Mutations in a minibinder against a Diabrotica ricin B lectin domain-containing protein

The target was a ricin B lectin domain-containing protein from Diabrotica.

Target sequence: MSRLPINVFILGLTITTFSRLVTCEAENGVAIKNKYTSLVLSSQNDEVTTTFFDDEDGTMVWNITPAKNDSDIYFIVNEGNGKVLEARTPTLPVMANKSNNDHQKWKLDNKGKITSVAYPDRFLTYDENLNAVLNNTLDTLEADQWLFQKPQEDPLGRHLW

Starting binder sequence: PSNLSPAEKREALRELFGRFADIGTGVGFLIDMARNGKFVAPSHVRRMIKASRKANRYLEEVL

Predicted complex (target, then binder):
């Protein structure tokens, strides 16, 4: 009789991850986790990076708010500092004070790809230093795909202290 | 030791297993960066350590 392959265990974890995909609705209080690295989007001053999740750090928590009615266009607002994600150049995302311009607007699709409205061929990914960047090519599958996940509640109670 | 029921322990362990899997994936990337001569910022290492310690504390409280 054959033993269960290791792939069954890995597939189970993958299925659980996919159950959290966003379907074009506004999302508040979410982490934005890269599907490939499992690191999360974080604001460090005006810079945008990816790093290990810390549920006590509000710079890793985002509000996804509609920019236009009945559209897939959103602002991506950092809860920790109130700034929005902005495509400063075709390669550089930054944190900026909210203004209603296309550089601060993002198209989100059902696979978790985050595309710049100002630079429609540019999508959010990470660079060799794990900083957030905009690219128009991709060498690694799913490195341009993100999960929008609410932090899980503490299973032991309201607070873990 | 916690006063969790067996069902509550199972659900808590499922969540913690997911956290450890995410941490492990991120650690793998830091290791690969270091092995390829890339700079690994100390802030990433500190956040890795914090995440790992917190997950270990949760595990101890569940058992």
């Amino acid at each position: 009789m054959s033993r269960l392959p290791i792939n069954v265990f890995i597939l189970g974890l993958t299925i659980t991850t996919f159950s959290r995909l966003v379907t074009c609705e506004a999302e508040n209080g979410v982490a934005i986790k890269n599907k490939y690295t499992s690191l999360v989007l974080s604001s460090q001053n005006d810079e945008v990076t990816t790093t290990f999740f810390d549920d006590e750090d509000g710079t890793m928590v985002w509000n996804i708010t509609p920019a236009k009615n009945d559209s897939d266009i959103y602002f991506i607002v950092n809860e920790g500092n109130g700034k929005v994600l902005e495509a400063r150049t075709p390669t550089l995302p930054v944190m900026a004070n909210k203004s209603n311009n296309d550089h601060q607007k993002w198209k989100l699709d059902n696979k978790g790809k985050i595309t710049s409205v100002a630079y429609p061929d540019r999508f959010l990914t990470y660079d060799e230093n794990l900083n957030a960047v905009l690219n128009n090519t991709l060498d690694t599958l799913e490195a341009d795909q993100w999960l929008f996940q609410k932090p899980q509640e503490d299973p032991l109670g309201r607070h873990l202290w | 030791p916690s006063n969790l029921s067996p069902a509550e322990k199972r659900e808590a362990l499922r969540e913690l297993f997911g956290r450890f899997a995410d941490i492990g994936t991120g650690v793998g990337f830091l290791i690969d960066m270091a092995r390829n001569g890339k700079f690994v910022a100390p802030s990433h290492v500190r956040r890795m350590i914090k995440a790992s310690r917190k997950a270990n504390r949760y595990l101890e409280e569940v058992l």

All structures and binding effects described here are model predictions, and experiments might show otherwise.

In the predictions, E15K appeared to boost binding over the starting design. E15, in the binder's first helix, had rested against target Q152 and P155. The lysine instead hydrogen-bonded to the backbone of target E153 and lay against D154. Both of these target residues are acidic, so removing a negative charge beside them probably helped. This mutant became the working design.

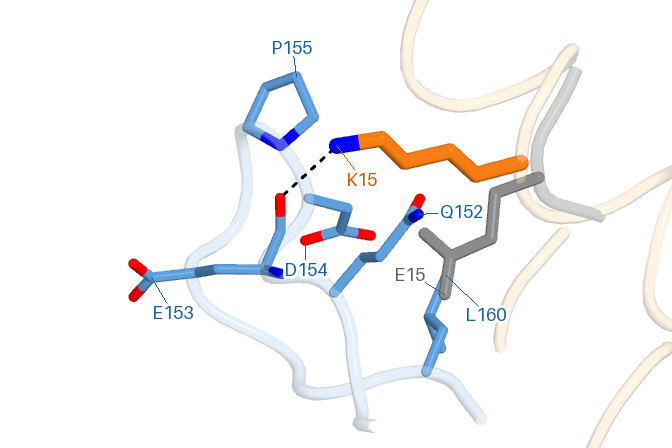
E15K, with the old side chain in gray, the new one in orange, and target Q152, E153, D154, P155 and L160 in blue. In every panel, a dashed line is a polar contact in that particular model; only those that persist from model to model count as bonds in the text.

With R47A, in the second helix, predicted binding to the target got better. The arginine had formed salt bridges with target D54 and D57 and touched T51 and M60. Alanine gave these up and sat against target F52, while binder H44 gained a hydrogen bond to the backbone of target T50 and contact with T51. A small nonpolar side chain may have let the helix fit this surface well enough to outweigh the lost salt bridges. R47A was carried forward.

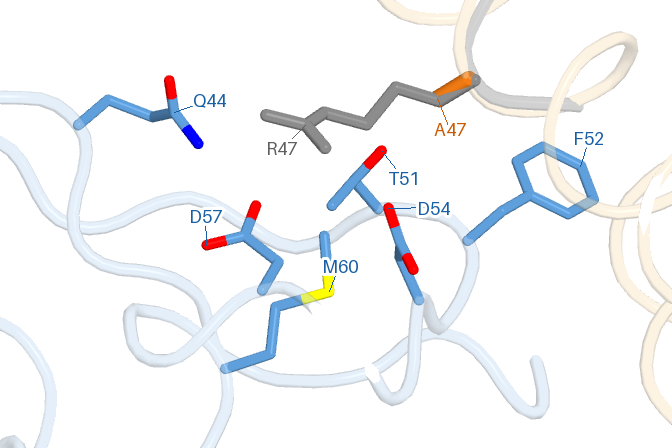
R47A beside target T51, F52, D54, D57 and M60.

Modelled binding went down sharply with D22W. In the first helix, D22 had made a salt bridge with target K33 and touched S38. Tryptophan spread across target A31, K33, V40 and F53, and binder T25 lost contact with target T37. The added nonpolar surface apparently could not repay the loss of the charge pair, the burden of a bulky ring, or both. D22 was retained.

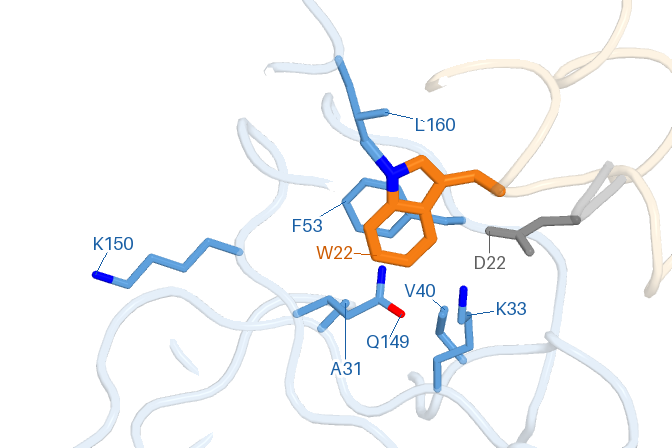
D22W among target A31, K33, V40 and F53.

Applied to the working design, E8R was predicted to be neutral for binding. Either side chain at this first-helix position leaned on target P155, suggesting that the contact depended little on charge. Elsewhere, binder Y58 lost its hydrogen bond to target D55 at no evident cost. The mutation was not kept.

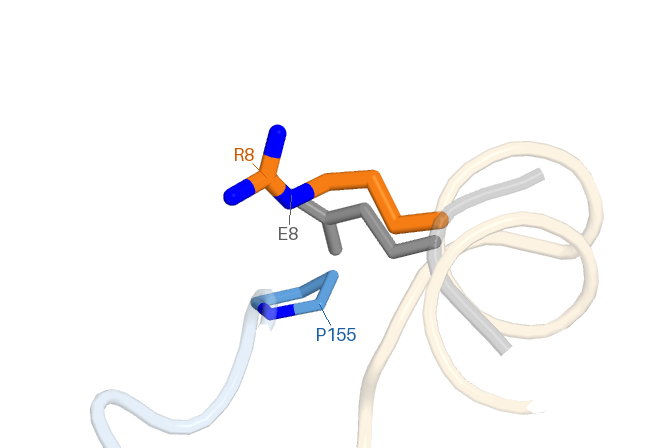
E8R next to target P155.

The computed interaction between the target and the H44Y mutant suffered badly. H44, in the second helix, had hydrogen-bonded to the backbone of target T50 and nestled against T51 and L130. Tyrosine preserved these contacts and added hydrogen bonds to target T49 and the N129 backbone, although binder K50 stopped packing against target D54. The contacts did not explain so large a loss; the bigger ring may have been hard to accommodate. The working design kept H44.

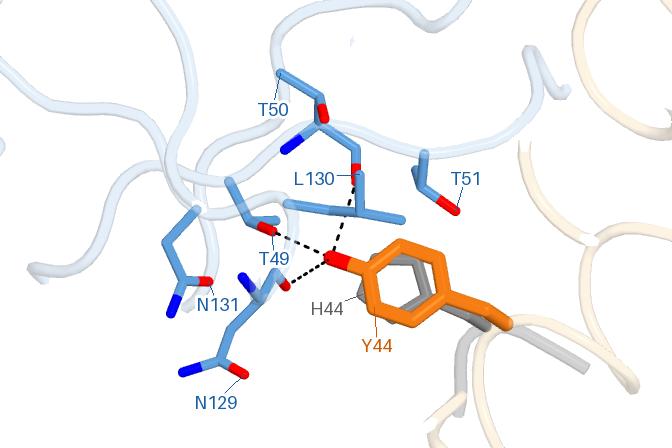
H44Y with target T49, T50, T51, N129 and L130.

The predicted outcome of Y58W for engagement of the target was essentially no change. Y58, late in the second helix, had hydrogen-bonded to target D55, made a backbone hydrogen bond with R158, and lain along R158 and L160. Tryptophan held no lasting contact, and the salt bridge from binder R19 to target D55 also disappeared. These interactions therefore seemed to add little net benefit. The mutant was set aside.

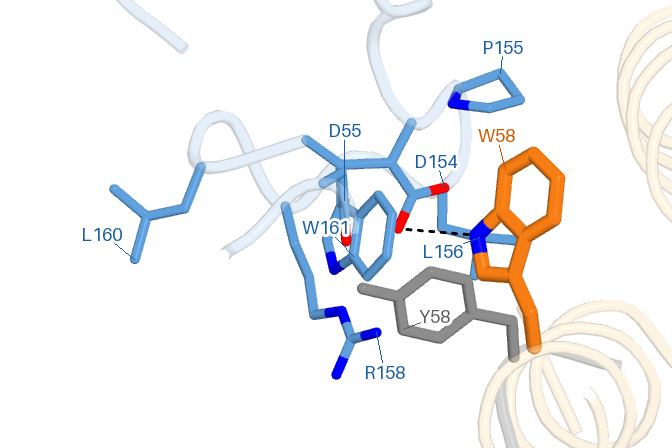
Y58W near target D55, R158 and L160.

I23L appeared to be neutral in the model. Both isomers contacted target F52 from the first helix, as might be expected of a conservative hydrophobic swap. Nearby changes may have offset one another: binder A51 reached target F52, whereas binder R19 exchanged its salt bridge with target D55 for a place against L160 and near the like-charged K33. I23 stayed in the working design.

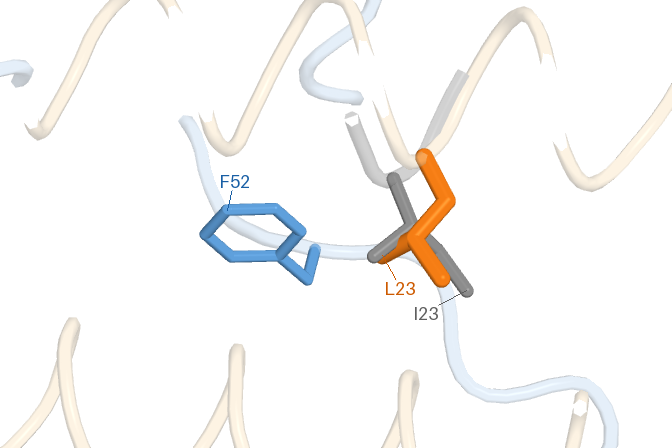
I23L alongside target F52.

As for R19K, predicted binding stayed about where it was. The first-helix arginine had paired with target D55, while lysine only grazed target W161. The salt bridge from binder K54 to target D54 and the hydrogen bond from binder Y58 to target D55 were also lost. Polar contacts compete with water, which could be why losing them mattered so little. The mutation was not adopted.

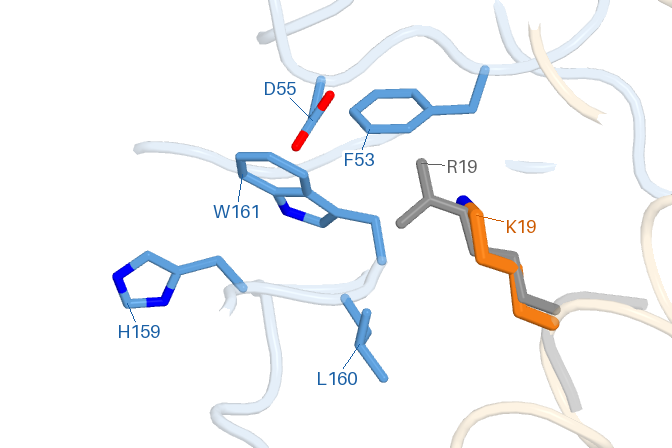
R19K with target F53, D55, L160 and W161.

Computed binding went up with F29V. The phenylalanine, in the first helix, had lain against target Y36 and T37. Valine kept the contact with target T37, left Y36 and met L130. Its compact, branched side chain plausibly suited the space between T37 and the hydrophobic L130 better than an aromatic ring did. F29V joined E15K and R47A in the working design.

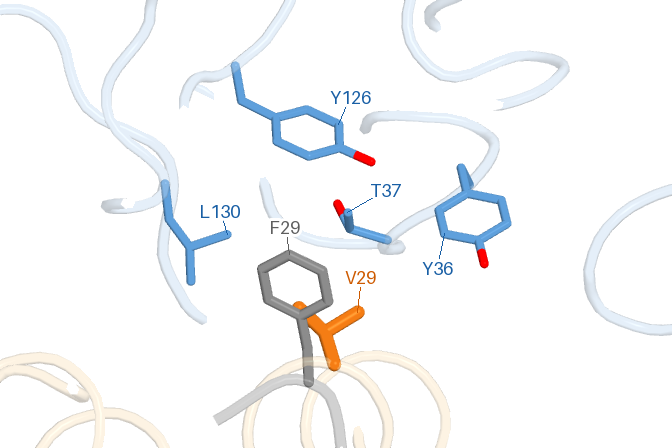
F29V among target Y36, T37, Y126 and L130.

In this background, A21F was predicted to have little effect on binding. The first-helix alanine had touched target F9, but phenylalanine found no stable partner, so its extra hydrophobic surface apparently went unused. Binder D22 gained a hydrogen bond to target S38 and binder K50 settled against target D54, without clear benefit. A21 was retained.

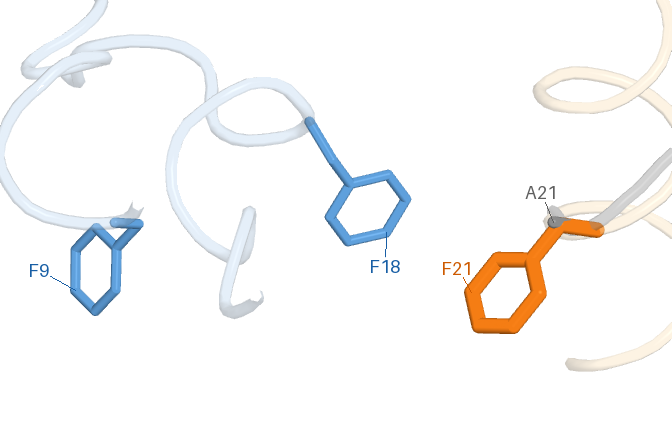
A21F shown with target F9 and F18.

The modelled interaction between the target and the T25Q mutant was largely unaffected. Glutamine maintained this first-helix position's contacts with target T37 and S38 and added a hydrogen bond to the backbone of target Y36. The cost of ordering a longer, more flexible side chain may have cancelled that gain. The working design was left as it was.

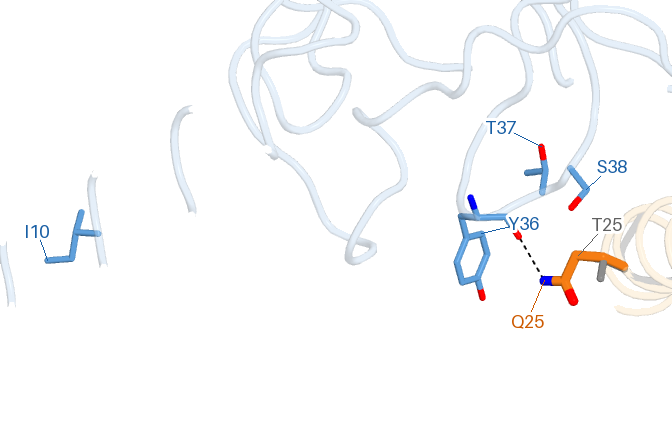
T25Q beside target Y36, T37 and S38.

For K15L + F17K + Y58R, the predicted outcome was an improvement. In the first helix, leucine at position 15 kept the contacts that lysine had by then with target Q152, D154 and L160, but lost the hydrogen bond to the E153 backbone. Binder position 17 had no persistent contact before or after. In the second helix, R58 gave up the tyrosine's hydrogen bonds, formed a salt bridge with target D154 and lay against L156, R158 and L160, despite the like charge of target R158. Binder R19 also shifted from target D55 to F53, binder D22 hydrogen-bonded to target S38, and binder A51 met target F52.

Leucine and arginine plausibly complemented the mixed nonpolar and acidic character of the target's C-terminal loop, but no single mutation could be credited because none was tested alone. All three entered the working design.

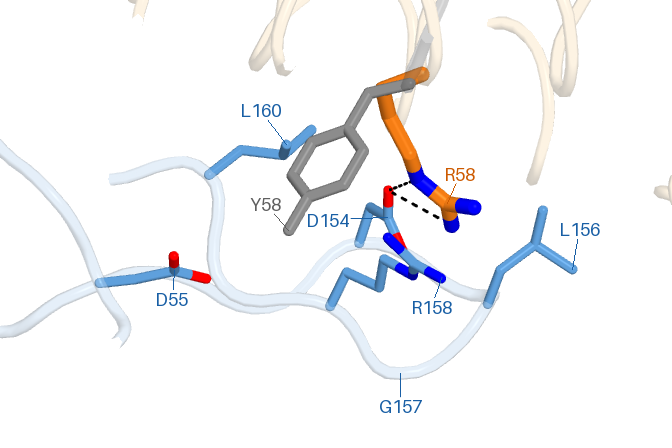
Y58R with target D55, D154, L156, R158 and L160.

According to the predictions, E61L appeared to be neutral. The glutamate, near the end of the second helix, had only brushed target R158, and leucine made no sustained contact. Binder A51 also lost touch with target F52. Position 61 was probably too peripheral for this swap to matter, and E61 was kept.

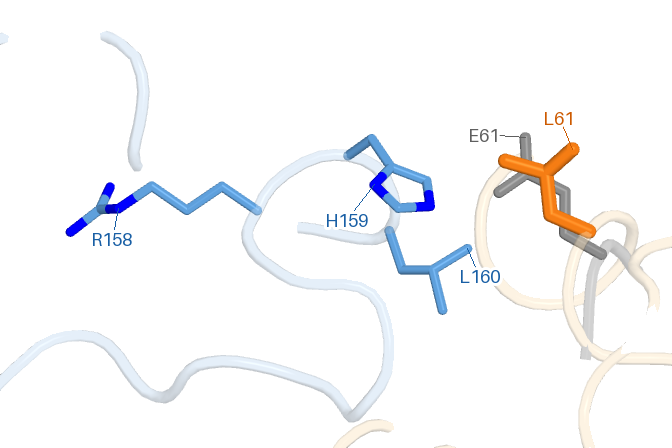
E61L near target R158, H159 and L160.

In the case of K50I, computed binding remained much the same. The second-helix lysine had formed a salt bridge with target D54, which isoleucine scarcely reached, and binder R19 no longer rested on target F53. This charge pair seemed dispensable, perhaps because binder K54 served the same acidic patch. The mutation was not carried forward.

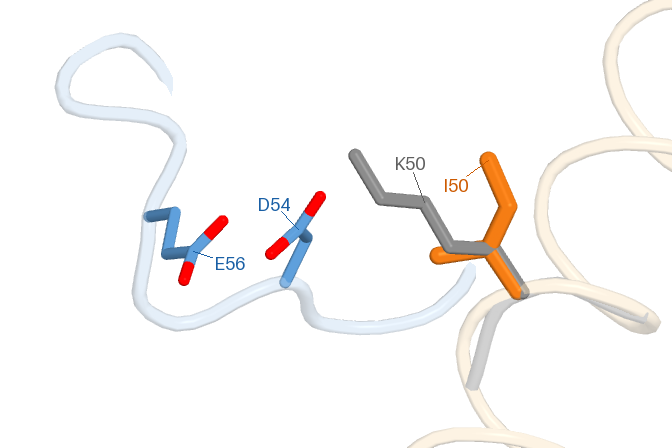
K50I next to target D54 and E56.

Predicted binding held steady with H44Q. Glutamine reproduced the histidine's hydrogen bond to the backbone of target T50 and its contacts with T51 and L130. It added a hydrogen bond to target T51, while binder D22 lost its own to target S38. Taken with H44Y, this suggested that the site accepted a medium-sized polar side chain more readily than a large aromatic one. H44 remained in place.

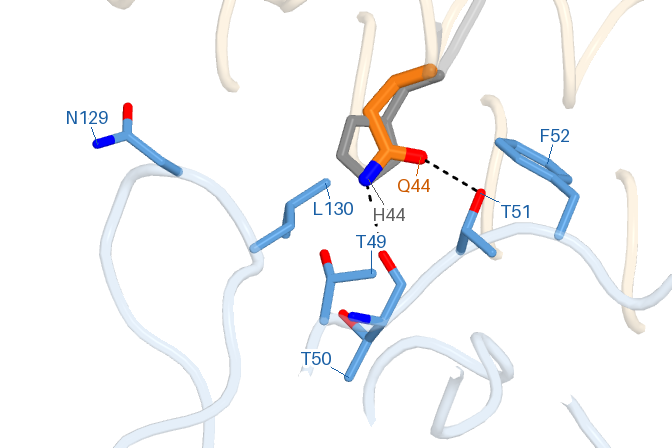
H44Q among target T50, T51 and L130.

Introduced into the working design, G26F was predicted to be highly detrimental to binding. G26, in the first helix, had made a backbone-to-backbone hydrogen bond with target T37. Phenylalanine lost that bond and pressed against target L39, F52 and L130, while binder V27 and V29 lost their respective contacts with target F52 and L130. Glycine probably allowed a close approach of the helix that the ring obstructed. The mutant was rejected.

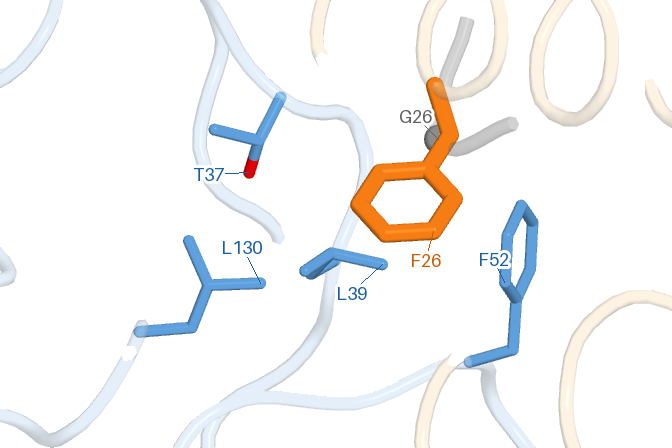
G26F with target T37, L39, F52 and L130.

The best design overall differed from the start by E15L + F17K + F29V + R47A + Y58R. It was predicted to bind far better than the starting design, and its interface was modelled with confidence.

Final binder sequence: PSNLSPAEKREALRLLKGRFADIGTGVGVLIDMARNGKFVAPSHVRAMIKASRKANRRLEEVL

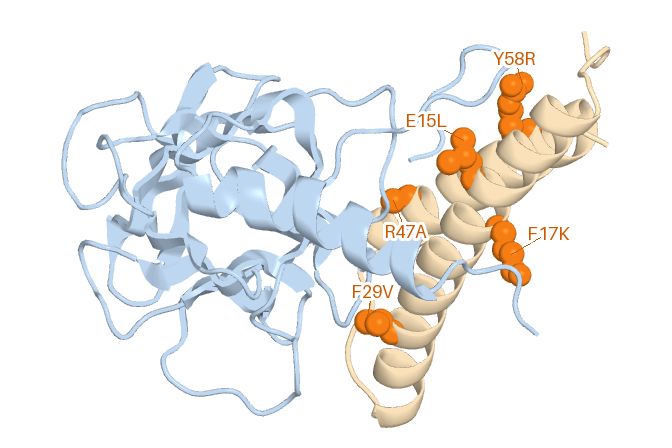
The whole final complex, with the target in pale blue, the binder in pale orange and the side chains that differ from the start as orange spheres.

Taken together, the predictions favored a closely fitted nonpolar center, with binder V27, L30, A47, M48 and A51 around target F52 and binder V29 and M33 against target L130. Smaller residues were preferred where compared: glycine at binder position 26, valine at 29 and alanine at 47. Beside this center, they favored aspartate at binder position 22, paired with target K33, and histidine or glutamine at 44, bonded to the backbone of target T50. At the target's C-terminal loop, lysine was preferred to glutamate at binder position 15, and the best combination placed L15 and R58 there, with K17 making no lasting contact.

Binder K50 and K54 faced the acidic target loop from D54 to E56, although several salt bridges to this region could be lost without a predicted penalty. What the predictions most clearly disfavored was a large aromatic side chain at binder position 22, 26 or 44, even when it made new contacts with the target.